Designing a minibinder for adenylyl-sulfate kinase

Target, adenylyl-sulfate kinase: MLQRGVTVWFTGLSSAGKTTLSRVVASELRSLGYQIEILDDDLLRENLSNDLGFSKADRDENIRRIGFVATLLTRNNVIVLVCAISPYRHIREEVRNSIGNFIEVYVNASLDICEKRDIKGLYQKARAGQIKNFTGIDDPYEPPLNPTLECRTDLETIEESANKVLLKMAELGYINALSKKTNNLY

Starting binder: MDEEIEEILEELFNFATGRKRSKEYEEDLVKALKKLAKEFGLKNLSDEQARAYLKFLVKYLERIIQ

Structure prediction before any mutation:
């Protein structure tokens, strides 16, 4: 299967559903025969950015590092799924320009919903003052102004959101939505 | 930068497939990655950090080869 590299960048608050959505999208892409890689900020901070904190400058540097890896993989025709809060518009625009083939997915759930979910217990710790500079509590999140698409994970099922991502990828020519490994064309 | 990226990708592929796999070649890749990262706007990477990038990139390239 011929494959065009693209970075699908999931941005949004902690517990908005970025990781879950990206995993469902990855599973579907793999079942269709595509070669994909997931770059998860939590894992990458542990391995590539353990020298960085959560100041604006360190957050910007961390996103640049993710963007560097994504650029190299995308240029090697890998489909790259990035999961990072990536709270600032300017750095998202910078990495978009560097990568080129880029789909910005705004994974949008309200702060209230994200706090109720609180998947990792991090909102509770932030509200208790145990974590400082937490995005959405004491640091800002800047929503994308012109995302390639928006997934309202507070209003959609995970399957609905994943389908929106896959259909957008097909619309833009990165995948064939009708392509299954060996047997389906429309 | 696009040409430099393409050169590094070719050398990463050669390293990942085992076509070129010496300590000297690996060190040349580390130097090239540090240079490219700096041009990309990253803070200066240590050799240890650059090797971590090499490891991640090779890991992904190995999956494609299989």
């Amino acid at each position: 299967m011929l494959q065009r590299g693209v970075t699908v960048w999931f941005t949004g608050l902690s517990s908005a559903g970025k990781t879950t959505l990206s995993r469902v999208v990855a599973s579907e892409l793999r079942s269709l025969g595509y070669q994909i890689e997931i770059l998860d900020d939590d894992l990458l901070r542990e391995n590539l950015s353990n020298d960085l904190g959560f100041s604006k400058a360190d957050r910007d540097e961390n996103i640049r590092r993710i963007g560097f890896v994504a650029t190299l993989l995308t240029r090697n025709n890998v489909i790259v799924l990035v999961c990072a809060i990536s709270p600032y518009r300017h750095i998202r625009e910078e990495v978009r320009n560097s990568i080129g083939n880029f789909i910005e997915v705004y994974v949008n759930a309200s702060l209230d919903i994200c706090e109720k979910r609180d998947i990792k217990g991090l909102y509770q710790k932030a509200r208790a003052g145990q974590i400082k500079n937490f995005t959405g509590i004491d640091d800002p999140y800047e929503p994308p102004l012109n995302p390639t698409l928006e997934c309202r994970t507070d209003l959609e099922t995970i399957e609905e959101s994943a389908n929106k991502v896959l259909l957008k990828m097909a619309e833009l020519g990165y995948i064939n939505a009708l392509s299954k490994k060996t047997n389906n064309l429309y | 930068m696009d040409e430099e990226i393409e050169e590094i990708l070719e050398e990463l592929f050669n390293f990942a497939t085992g076509r070129k796999r010496s300590k000297e070649y690996e060190e040349d890749l580390v130097k090239a990655l540090k240079k490219l990262a700096k041009e990309f706007g990253l803070k200066n990477l240590s050799d240890e950090q650059a090797r971590a990038y090499l490891k991640f990139l090779v890991k992904y390239l190995e999956r494609i080869i299989q």

All structures here are computed, and their effects on binding are predictions that no experiment has checked.

1. The first design changes the binder's Ile5→Thr in helix 1 and Tyr53→Phe, Phe56→His and Arg63→Ile in helix 3. On the target, Ile5 rests on Arg75, Tyr53 on Leu48, Arg65, Phe68 and Val69, and Phe56 on Leu44 and Leu48, while Arg63 forms a salt bridge with Glu37. Should these changes be adopted, the target is predicted to be held more weakly, so the starting binder remains the current lead. Thr5 only grazes the target, Phe53 loses Arg65, His56 loses Leu44, and the salt bridge disappears. Any of these losses could contribute.

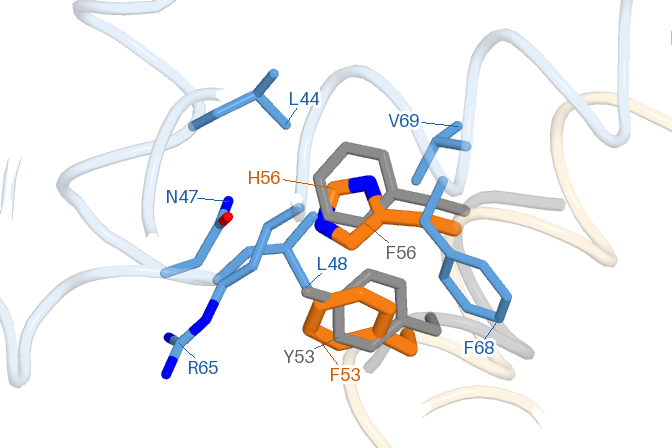
Tyr53→Phe and Phe56→His near target Leu44, Leu48, Arg65, Phe68 and Val69, with old side chains gray, new ones orange and target residues blue. Here and below, any dashes link polar atoms that lie close in one sampled model; the text goes by what most predictions agree on, which may be fewer bonds.

2. Ile64→Leu alters a helix 3 residue lying against the target's Gln35 and Val78. With this change, the binder is expected to bind about as tightly, and the current lead stays. Leu64 keeps Gln35 but leaves Val78, which suggests that this contact matters little.

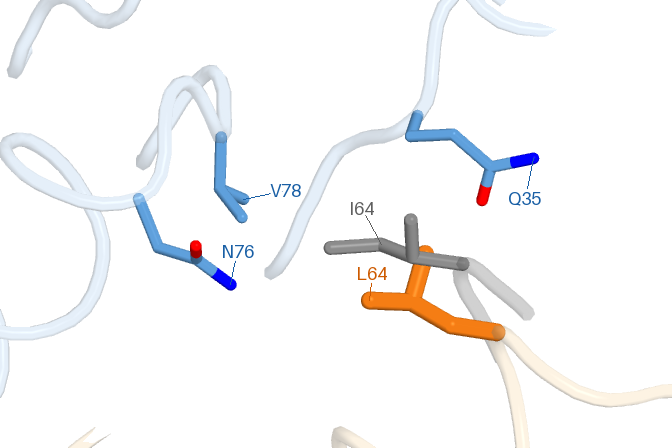
Ile64→Leu beside target Gln35, Asn76 and Val78.

3. This design pairs Leu42→Ala with Arg63→Gln. Leu42, in the loop between helices 2 and 3, sits against the target's Arg64, Arg65 and Phe68, and Arg63 pairs with its Glu37. Predicted binding goes down sharply, and both changes are dropped. Each new residue makes only glancing contact. Alanine is probably too short to fill leucine's space, and neutral glutamine cannot form a salt bridge.

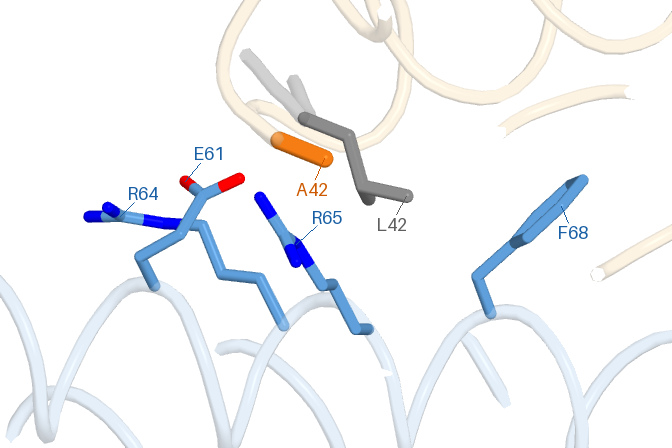
Leu42→Ala near target Glu61, Arg64, Arg65 and Phe68.

4. Lys43→Arg changes the next loop residue, which lies against the target's Glu61 and hydrogen-bonds to it through the backbone. The change is likely beneficial for binding, and this design becomes the current lead. Arg43 keeps those contacts and adds salt bridges to the target's Asp58 and Glu61 and a hydrogen bond to the backbone of its Ala57. Arginine's broad guanidinium group can engage several oxygens at once, which plausibly suits this acidic patch.

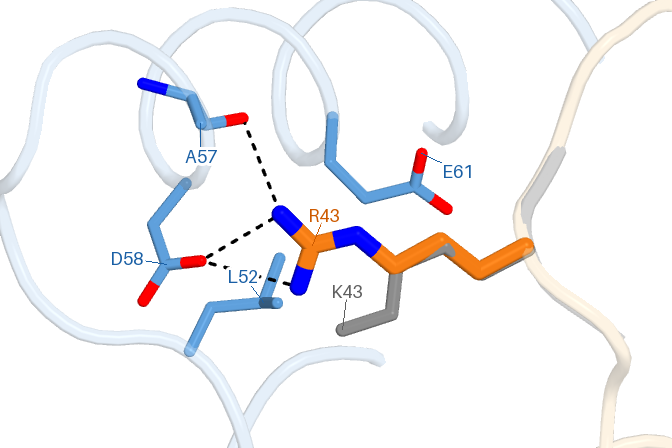
Lys43→Arg near target Ala57, Asp58 and Glu61.

5. Next come Leu42→Arg and Ala52→Met. Leu42 lies on the target's Arg64, Arg65 and Phe68, while Ala52 in helix 3 just brushes its Asn47 and Leu48. Should the pair be adopted, the predicted hold on the target will be far weaker, so the current lead stands. The binder's placement is too uncertain to assign contacts. A positive charge beside two target arginines may be repelled, though crowding by Met52 is also possible.

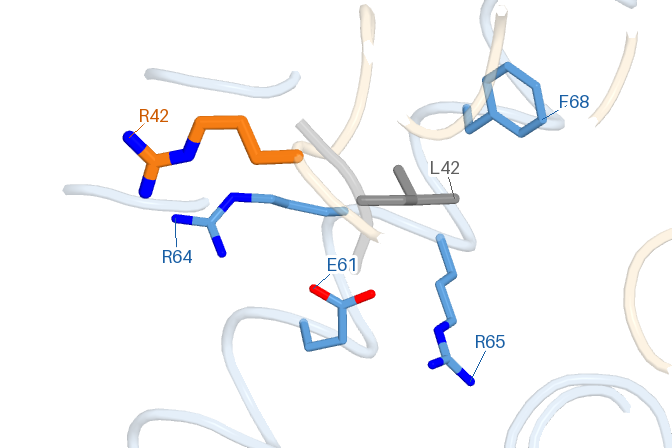
Leu42→Arg laid onto the earlier design's pose, near target Glu61, Arg64, Arg65 and Phe68.

6. This design makes Phe40→Met in helix 2 and Leu61→Ile in helix 3. Phe40 covers the target's Gly67, Phe68, Thr71 and Ser98, whereas Leu61 hardly reaches its Asn76. With both changes, the binder is expected to bind more tightly, and it takes over as the current lead. Met40 retains only Phe68 and Thr71, and Ile61 has no lasting contact. The contacts do not explain the gain.

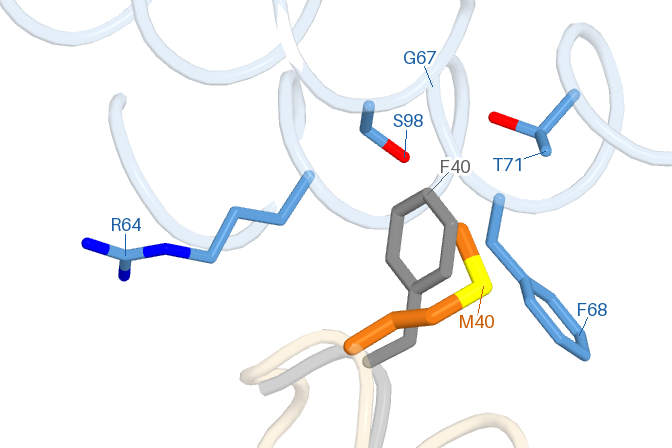
Phe40→Met near target Gly67, Phe68, Thr71 and Ser98.

7. Arg43→Lys and Arg63→Thr replace the binder residues that form salt bridges with the target's Asp58 and Glu61, and with its Glu37, respectively. Binding goes down in the prediction, and neither change is kept. Lys43 holds only Glu61, without a salt bridge, and Thr63 makes no consistent contact. Given design 4, the return to lysine probably accounts for at least part of the loss.

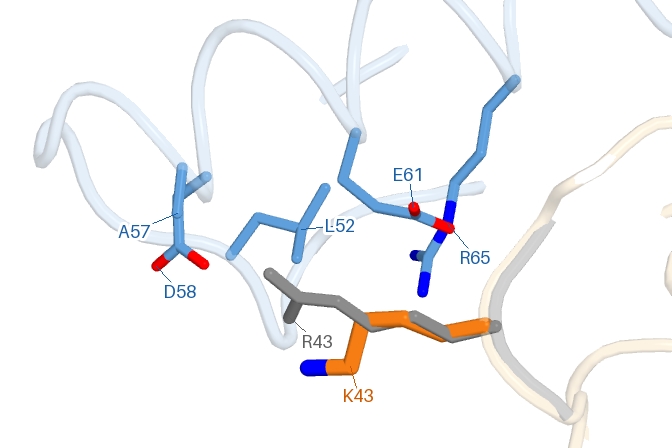
Arg43→Lys near target Ala57, Asp58, Glu61 and Arg65.

8. Here Arg43→Lys accompanies Phe56→Trp. In the current lead, Arg43 engages the target's Ala57, Asp58 and Glu61, and Phe56 rests on its Leu39 and Val69. The pair is likely very detrimental to binding and is set aside. Lys43 again lacks the salt bridges, while Trp56 spreads onto the target's Glu37 and Leu73, and binder Ile64 leaves target Gln35. The drop exceeds that of design 7, suggesting that the larger ring fits poorly despite touching more.

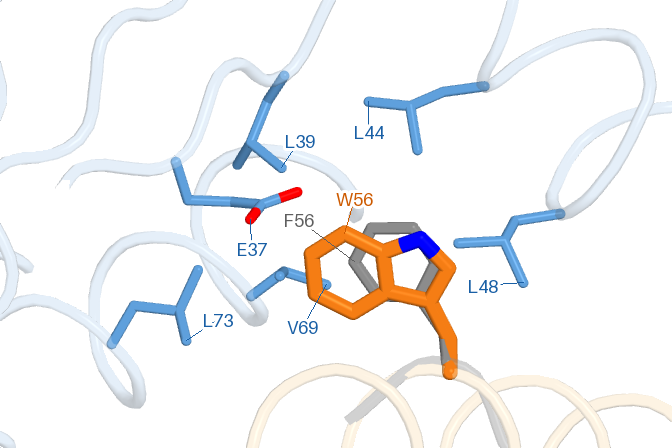
Phe56→Trp among target Glu37, Leu39, Leu44, Leu48, Val69 and Leu73.

9. Ala52→Asp and Tyr53→His change neighbors in helix 3. Ala52 skims the target's Leu48, and Tyr53 nestles against its Leu48, Phe68 and Val69. Should they be adopted, the modeled binder will hold the target more weakly, so the current lead is retained. Asp52 makes only faint contact, and His53 loses Val69. A charge and a smaller, polar ring probably suit this hydrophobic surface poorly.

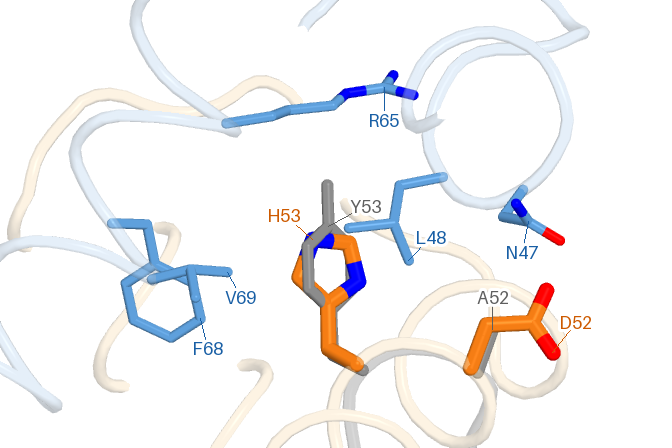
Tyr53→His and Ala52→Asp near target Asn47, Leu48, Phe68 and Val69.

10. This design combines Leu42→Met with Ile64→Ser. Leu42 contacts the target's Arg64, Arg65 and Phe68, and Ile64 its Gln35. With these changes, tighter binding is expected, and the design becomes the current lead. Met42 keeps the same partners, while Ser64 scarcely meets the target. Flexible, uncharged methionine may settle better along the arginine stems than leucine, and it avoids alanine's shortness and arginine's charge. The contacts, however, do not show which change helps.

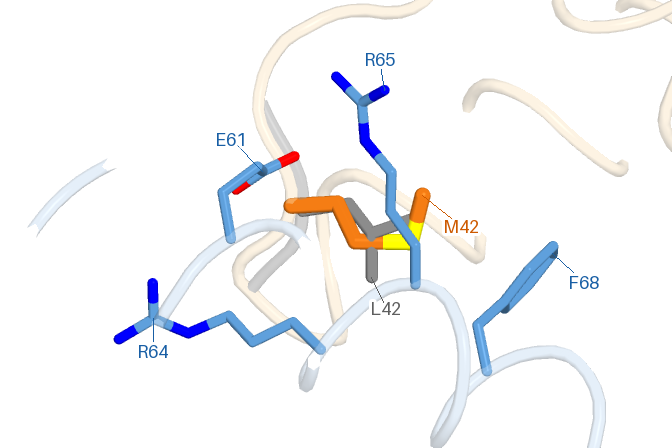
Leu42→Met near target Glu61, Arg64, Arg65 and Phe68.

11. Asp2→Glu lengthens a helix 1 side chain that forms a salt bridge with the target's Arg75. Predicted binding essentially stays put, as does the current lead. Glu2 forms the same bridge, so either acid appears to serve.

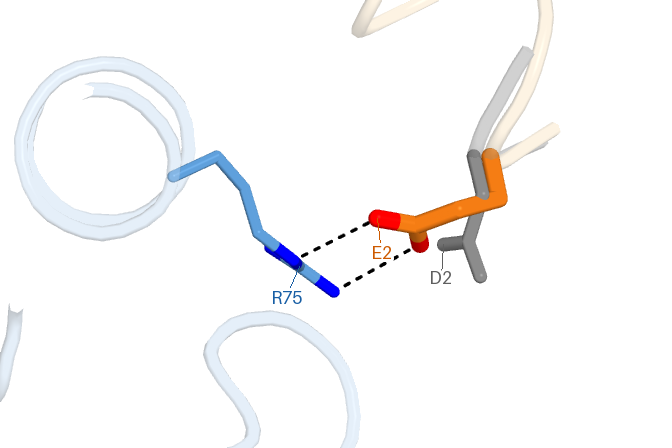
Asp2→Glu beside target Arg75.

12. Asp2→Glu now comes with Phe13→His, also in helix 1. Asp2 pairs with the target's Arg75, while Phe13 has no regular partner on the target. The combination is likely about neutral for binding and is not carried forward. Glu2 keeps the bridge, and His13 hydrogen-bonds to the target's Asn76. That bond may do little more than replace bonds to water.

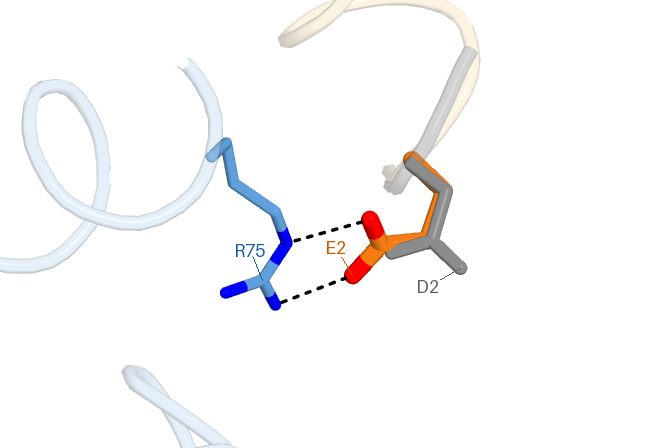
Asp2→Glu with target Arg75.

13. The changes are Glu6→Lys in helix 1 and Phe56→Gly. Glu6 has no stable target contact, whereas Phe56 lies on the target's Leu44, Leu48 and Val69. Should both be adopted, the target is expected to be held far more weakly, so the current lead is unchanged. Gly56 and Lys6 only graze the target, and the binder shifts position, rearranging contacts along helices 1 and 2. Glycine probably leaves a gap and loosens helix 3, and lysine may be unwelcome near the target's Arg75.

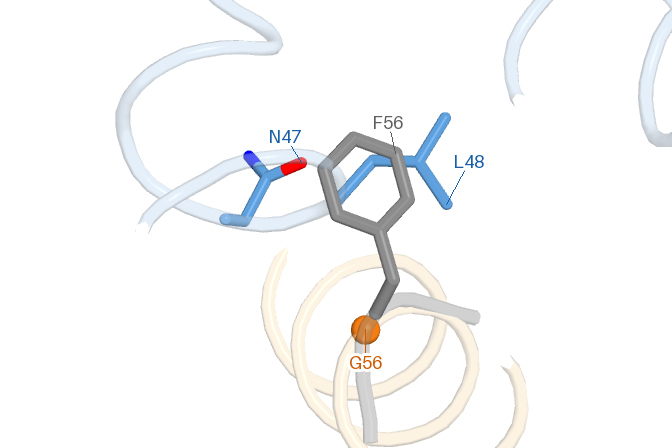
Phe56→Gly near target Asn47 and Leu48, with the old binder laid onto the new pose.

14. This design makes Leu9→Ala and Phe13→His in helix 1, and Tyr53→Phe and Leu57→Ile in helix 3. On the target, Leu9 touches Leu72, Arg75 and Asn76, Phe13 nothing consistently, Tyr53 Leu48, Arg65, Phe68 and Val69, and Leu57 Leu72. With all four, the binder is expected to bind more tightly, making this the current lead. Ala9 stays on Arg75 and hydrogen-bonds through its backbone to Asn76, which His13 also bonds. Phe53 keeps tyrosine's partners, and Ile57 adds Val69. The binder's Ile5 now reaches target Thr71, its Leu12 reaches Leu72, and its Glu6 forms a salt bridge with Arg75. The small alanine may let helix 1 sit closer, but no single change can be credited.

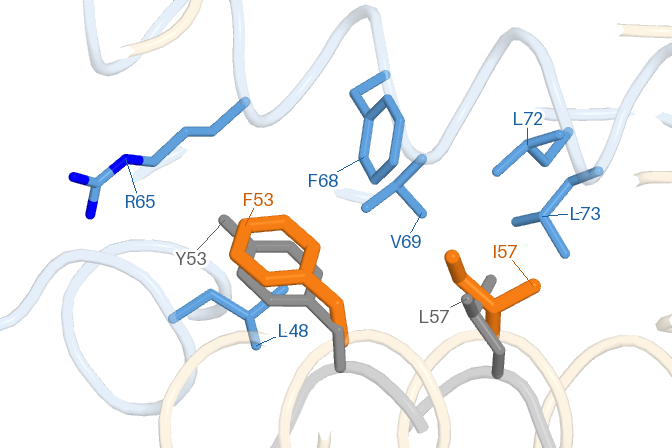
Tyr53→Phe and Leu57→Ile near target Leu48, Arg65, Phe68, Val69 and Leu72.

15. Asp2→Glu is tested in this new setting, where Asp2 still pairs with the target's Arg75. Computed binding stays about where it is, and the current lead keeps Asp2. The salt bridge survives, again suggesting that the extra length is unimportant.

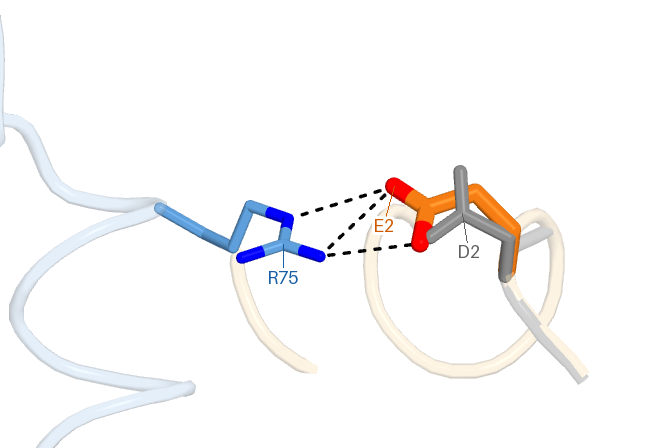
Asp2→Glu next to target Arg75.

The best binder is design 14, which also carries the changes from designs 4, 6 and 10. Its interface is modeled with confidence, and it is predicted to bind far better than the starting binder.

Final binder: MDEEIEEIAEELHNFATGRKRSKEYEEDLVKALKKLAKEMGMRNLSDEQARAFLKFIVKYIERSIQ

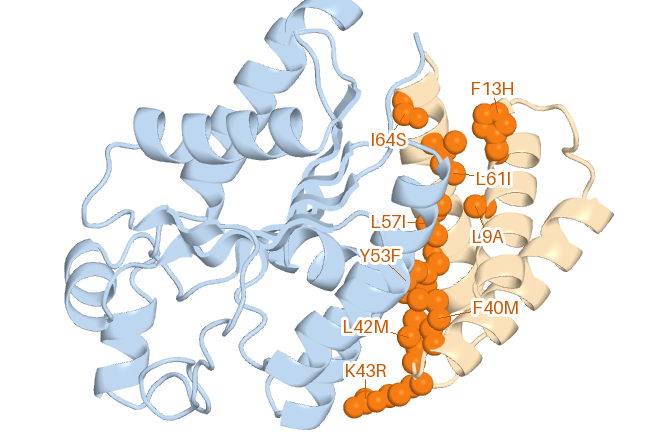
The final complex, with the target pale blue, the binder pale orange and side chains that differ from the start as orange spheres.

The predictions favor a hydrophobic center with well-matched charges around it. The binder's Leu33, Leu36, Ala37, Met40, Met42 and Phe53 surround the target's Phe68, while Phe53, Phe56 and Ile57 cover the surface formed by its Leu48, Val69 and Leu72. Binder position 42 does well with methionine or leucine, 53 with phenylalanine or tyrosine, and 56 with phenylalanine.

At the edges, the clearest preference is for arginine at binder position 43, facing the target's Asp58 and Glu61. The models also favor keeping binder Arg63 opposite target Glu37, and acids at binder positions 2 and 6 opposite target Arg75. Position 64 needs no large hydrophobic side chain.

The predictions argue against alanine or arginine at binder position 42, lysine at 43, histidine at 53, histidine, tryptophan or glycine at 56, and an uncharged residue at 63. Apart from position 43, these warnings rest on designs with several changes and are therefore less certain.